Researcher: The target is the probable DNA replication complex GINS protein PSF2 from Microsporidia.

Target sequence: MAISPEEILHIAYEELVEIEPMTSIPELRLLERTYPPLMPLDIARIPLYAALLLKKSNMCKIRLPSYLQLESLKMSMDVEIEKADEYSCIHPYFFPLATELLENCYNVESIEESKMIVEKIKEIRLAKTLKGIKCLDGKALNMNNITLFEFNEIKELILGSAEVGRRIEDLAKDQ

Starting minibinder: DEALRRRLARNPLQFIIKLTPDGALILIIRIAGSDEPALAFVIRPDPDDGTVTEEEATDDQIADVLRFN

Modelled complex:
Amino acid sequence: MAISPEEILHIAYEELVEIEPMTSIPELRLLERTYPPLMPLDIARIPLYAALLLKKSNMCKIRLPSYLQLESLKMSMDVEIEKADEYSCIHPYFFPLATELLENCYNVESIEESKMIVEKIKEIRLAKTLKGIKCLDGKALNMNNITLFEFNEIKELILGSAEVGRRIEDLAKDQ
Amino acid sequence: DEALRRRLARNPLQFIIKLTPDGALILIIRIAGSDEPALAFVIRPDPDDGTVTEEEATDDQIADVLRFN
């Protein structure tokens, strides 16, 4: 396996997110770099894992990235529906970031609708995968713009659907 | 190695898969804009319990997959 699901999540937590300090924040000595002190009214980009710790301590608010705003999600879903045979280009960490950020950002317009659309985008993209797998008879399949997160979730399904992966029973029972 | 993992995780990817006649999956991962495969694997399911094993793809396997791309 090229990158494990745990590694994917760890790298996603290093993604830079915008924060708004609610109090003075001292110098942050992080593994990758040191961030200078921050004051209220500043806007800073720091790793998500640090942003979540500061938010938990009520020291900052986390801004929702533009691609996760409700209107952007609706447009992303429309593009995904319109492109019947290819994946649209989305953020490489779209799904794990959506999970964390929709629960933790202060400017989420409608959290329930946003989560539903994210799940619909995931389902539409999975349907494209399943359709493509049926056409693997001796040919290569290009999965341009699939994310590592998505591929890790479906690789065993791909093997089982090819009729030589004979033991998908365990996955089906768990669902 | 760690630098490669981060490039793979932070860039758009092209996955190319092909099923072998004996039931293995050949997987090629390229970073968008590069012609060179970043990784290439053969993934084989265990016939008893459906778990998978991975091994590096040979140059002949890579050429076979890319020939149909």

All structures and binding effects here are predicted by computation, and none is measured.

What do the binder edits F41Y and F68S do?

Modeller: Predicted affinity is higher, and this candidate becomes the parent. In the binder's third strand, F41 only grazes target A2, whereas Y41 lies against target M1 and hydrogen-bonds to its backbone, a bond that binder E54 gives up. Position 68, in the second helix, stays peripheral. The new hydroxyl at 41 plausibly helps, though the edits are not separated.

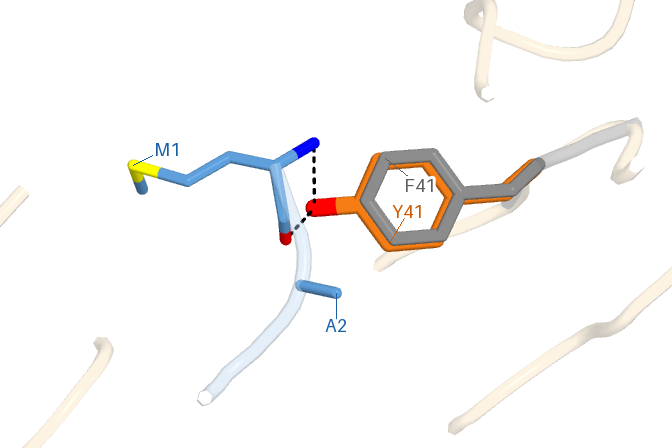
F41Y beside target M1 and A2, with the old side chain gray, the new one orange and target residues blue. Only one of the repeated predictions is pictured each time, with dashes for its possible hydrogen bonds; some don't hold up in repeat predictions, and the text doesn't count them.

Researcher: And R5L with R10A, in the first helix?

Modeller: The calculation strongly favors them, so both carry forward. The salt bridges to target E7 and E14 disappear, but L5 nestles against target I3, E7 and I11, while A10 brushes target P92 and Y93. The binder resettles: its L8 reaches target L148, its A9 reaches target F149, and its L13 gains a backbone hydrogen bond with target I146. Closer nonpolar packing seems to outweigh the lost charge pairs.

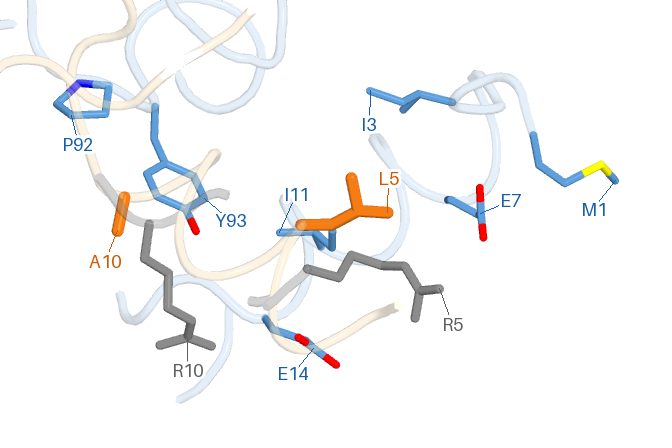
R5L and R10A with target I3, E7, I11, E14, P92 and Y93.

Researcher: What about N11F and L13F?

Modeller: Predicted affinity is much lower. Loop position 11 hardly touches the target with either side chain. In the first strand, F13 still meets target L148 but loses leucine's backbone hydrogen bonds to target N145 and I146. The ring may be too bulky for the strands to pair closely.

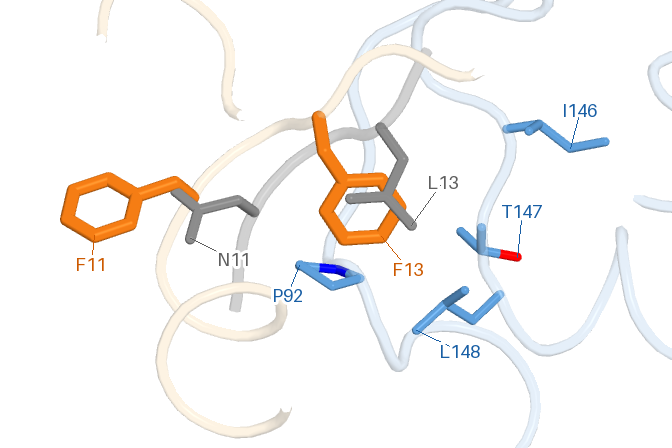
L13F and N11F with target P92, I146, T147 and L148.

Researcher: How do R6L and S68A fare?

Modeller: They are predicted to destabilize the complex greatly. Binder R6 rests on target I11 and forms a salt bridge with target E14; leucine cannot pair with that charge and only skims I11. Position 68 remains marginal, so the arginine is the likelier loss.

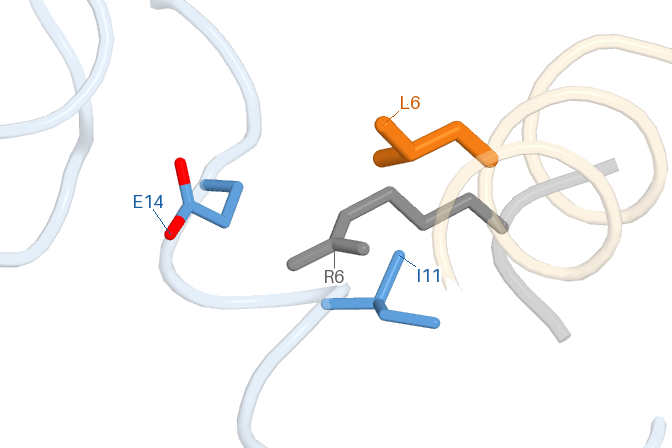
R6L with target I11 and E14.

Researcher: Suppose the edits are L5R and F15Y.

Modeller: That candidate is heavily disfavored by the calculation. Binder R5 recovers its salt bridge to target E7 but gives up leucine's contacts with target I3 and I11. In the first strand, Y15 keeps its backbone bond to target M143, yet brings a hydroxyl among nonpolar side chains and loses target I154. Either edit could be responsible.

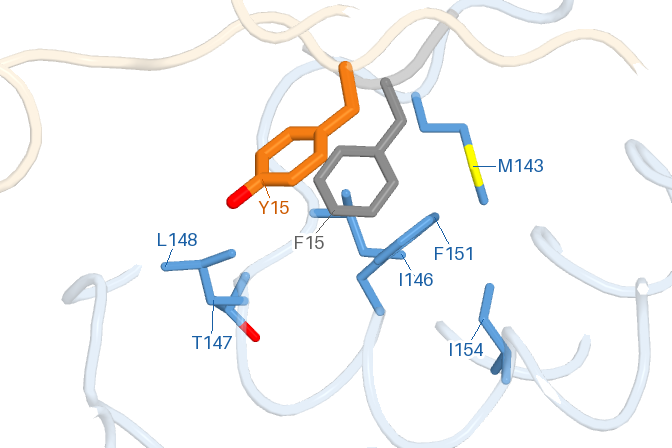
F15Y with target M143, I146, T147, L148, F151 and I154.

Researcher: What happens with I17L and L27V?

Modeller: Predicted affinity is lower. Binder L17 keeps the backbone pairing with target L141 but exchanges contact with target I158 for F151. In the second strand, V27 still touches target F151. Both edits preserve hydrophobicity, so shape may matter here.

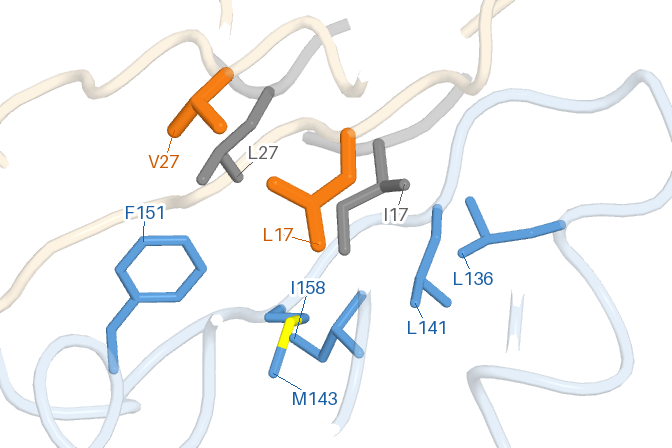
I17L and L27V with target L136, L141, M143, F151 and I158.

Researcher: And L8T with G23M?

Modeller: These bring a large drop in predicted affinity. M23, in the binder's second strand, gains contact with target A162 and R166. But the shorter, more polar T8 lets go of target L148, and binder A9 leaves target F149. I suspect that weaker anchoring of the first helix outweighs anything methionine adds.

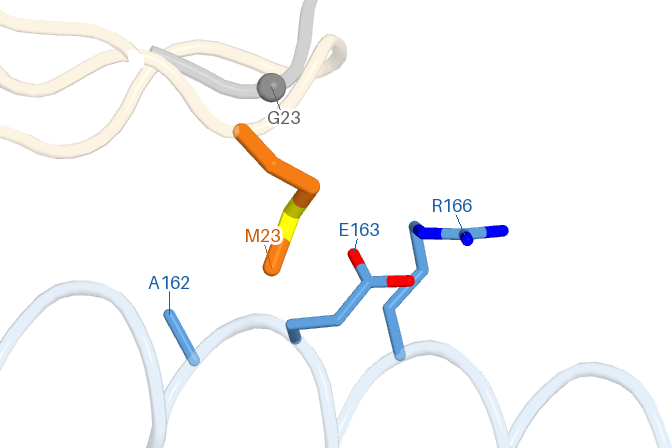
G23M near target A162, E163 and R166, with the old binder laid onto the new pose.

Researcher: How about L8R and A9I?

Modeller: The calculation strongly disfavors the pair. Binder R8 finds no lasting partner in place of target L148. Alanine at 9 fits against target Y93 and F149, whereas isoleucine merely grazes target P92 as the binder moves. A charge at 8 or a branched side chain at 9 could each unseat the helix.

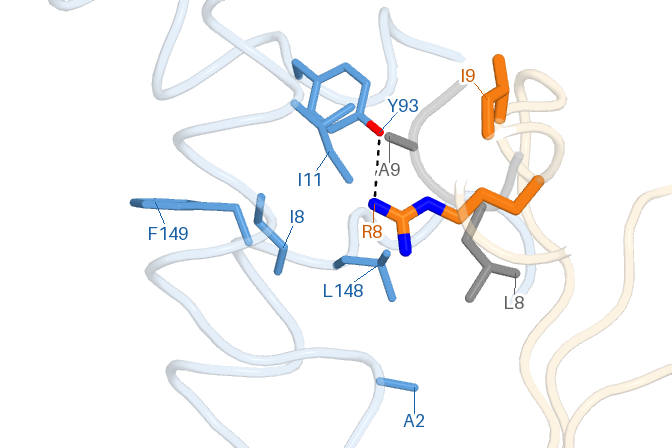
A9I and L8R with target I11, Y93, L148 and F149.

Researcher: What comes of F15I and V65S?

Modeller: Predicted affinity is essentially unchanged, and the parent stays. Binder I15 keeps the backbone bond to target M143 and, like phenylalanine, meets target M143, I146, F151 and I154, suggesting that a ring is unnecessary. S65, in the second helix, loses only a faint touch on target A140.

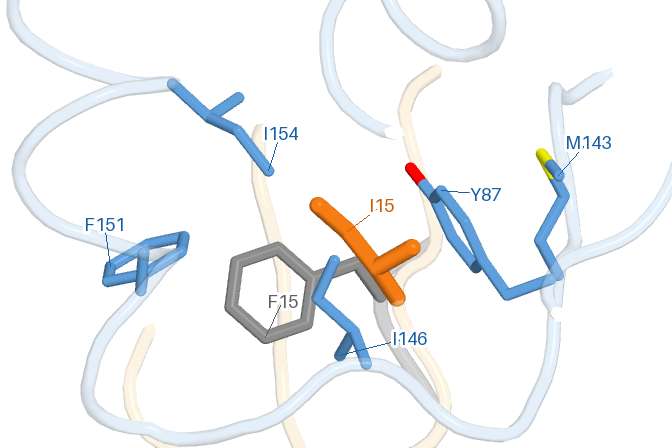
F15I with target Y87, M143, I146, F151 and I154.

Researcher: And L5F with I16K?

Modeller: They are predicted to destabilize the complex. Binder F5 retains target E7 and I11 but trades I3 for M1. K16, in the first strand, lies more fully against target A140 and N142 than isoleucine does. The binder repositions, and its L8 and A9 lose target L148 and F149, perhaps because the larger ring displaces the helix.

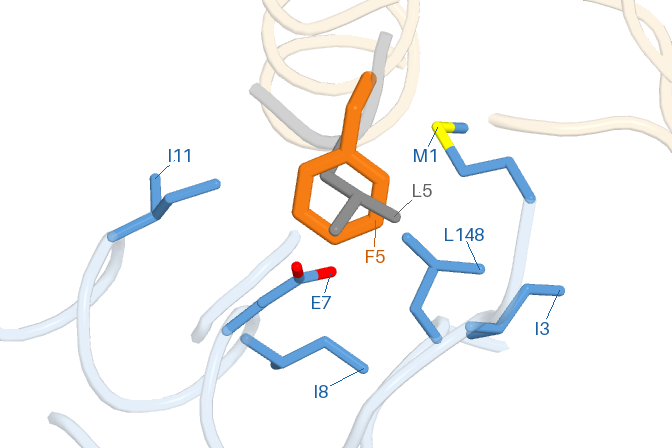
L5F with target M1, I3, E7, I8, I11 and L148.

Researcher: What do L8V and Q14L give?

Modeller: Far lower predicted affinity. Binder V8 is nonpolar but scarcely reaches target L148. In the first strand, L14 leans on target N144 but cannot make glutamine's hydrogen bond to target N142. Lost reach and lost polarity may both contribute.

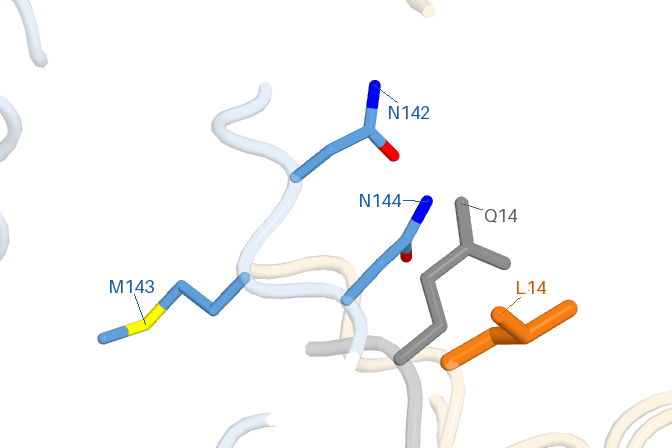
Q14L with target N142, M143 and N144.

Researcher: How do A9P and P45R compare?

Modeller: The calculation finds them about level with the parent, which is retained. Binder P9 holds target Y93 and exchanges F149 for I3 and L148. In the third strand, R45 meets target L159, where proline meets I168. Binder L13 loses its backbone bond to target I146 while binder F15 gains one to target N144, so gains and losses may cancel.

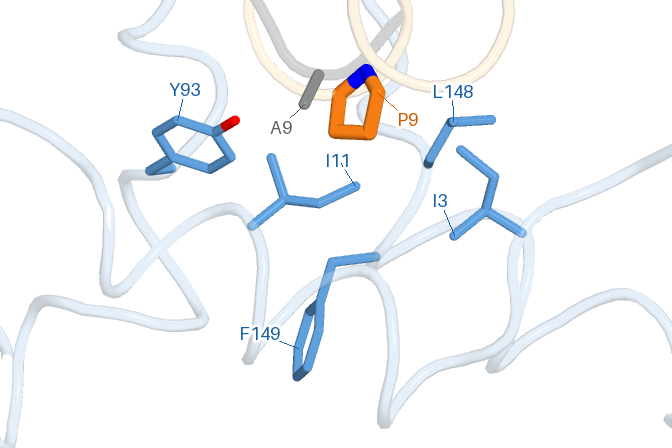
A9P with target I3, I11, Y93, L148 and F149.

Researcher: What about A10M and L13Y?

Modeller: This candidate is disfavored by the calculation. Binder M10 makes no stable contact. Y13 hydrogen-bonds to the backbone of target I146 but loses leucine's strand pairing and its fit against target I146 and L148. As with phenylalanine, a ring here seems to disturb the strand.

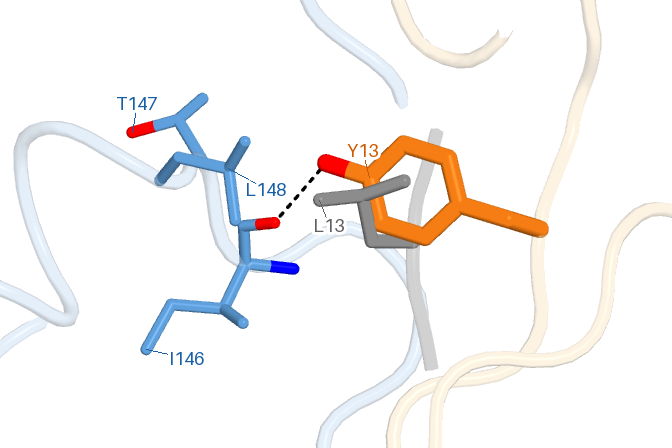
L13Y with target I146, T147 and L148.

Researcher: And L8D with D22S?

Modeller: Predicted affinity falls sharply. Binder D8 loses target L148, a poor neighbor for a carboxylate, while loop position 22 gives up only a light touch on target Q175. Every replacement of L8 so far weakens that contact and fares badly, which implicates the leucine, although each comes with another edit.

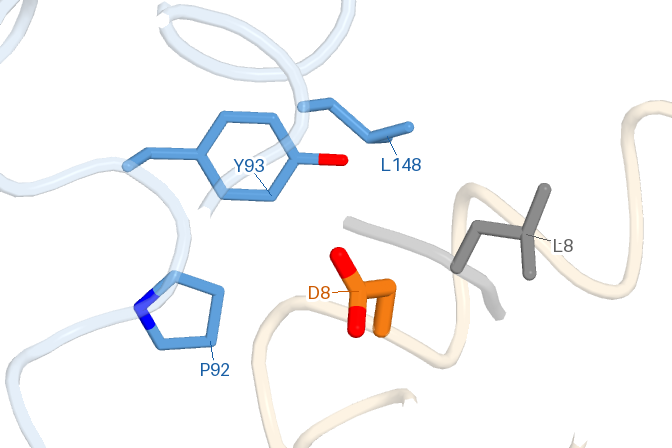
L8D with target P92, Y93 and L148.

Researcher: What do F15A and I28L do?

Modeller: They are predicted to stabilize the complex, and the candidate becomes the parent. Binder A15 keeps the backbone bond to target M143 and the contact with target I146, but no longer reaches F151 or I154. In the second strand, L28 just brushes target F151, which isoleucine does not. These contacts do not explain the gain, and neither edit can take the credit alone.

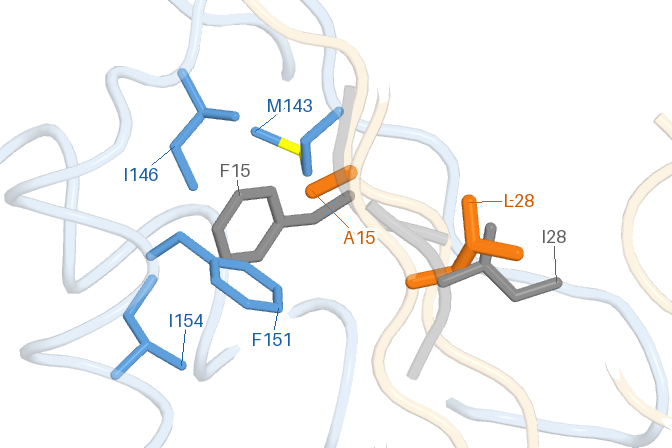
F15A and I28L with target M143, I146, F151 and I154.

Researcher: Which design is best overall?

Modeller: That one, combining R5L, R10A, F15A, I28L, F41Y and F68S. Its predicted affinity is much higher than the starting design's, and its interface is modelled with confidence.

Final sequence: DEALLRRLAANPLQAIIKLTPDGALILLIRIAGSDEPALAYVIRPDPDDGTVTEEEATDDQIADVLRSN

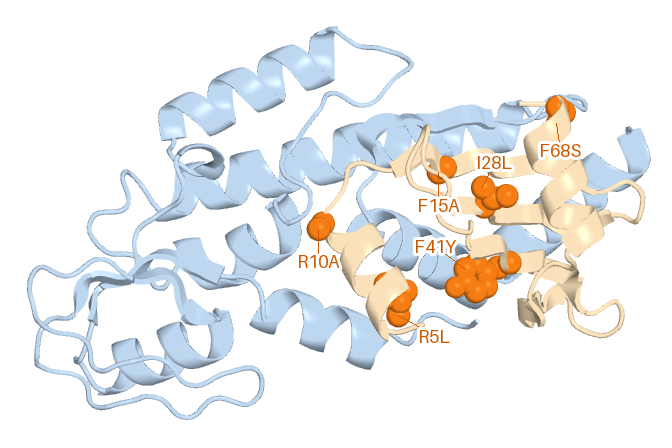
The final complex, with the target pale blue, the binder pale orange and side chains that differ from the start as orange spheres.

Researcher: What does this target want from a binder?

Modeller: The predictions favor a strand that pairs with the backbone of target L141 to I146, carrying leucine at binder position 13, glutamine at 14 for target N142, and isoleucine at 17. Position 15 accepts alanine, isoleucine or phenylalanine.

In the binder's first helix, they favor leucine at 5 against target I3 and E7, arginine at 6 for target E14, leucine at 8 against target L148, and a compact residue at 9 beside target Y93. Across the sheet, binder L25, L27 and I43 offer a nonpolar surface to the target helix bearing F151, I158 and L159, while binder Y41 hydrogen-bonds to the target's N-terminus.

The calculation disfavors candidates with shorter or charged residues at 8, rings at 13, arginine or phenylalanine at 5, or leucine at 6. Because the edits come in pairs, these preferences remain inferences.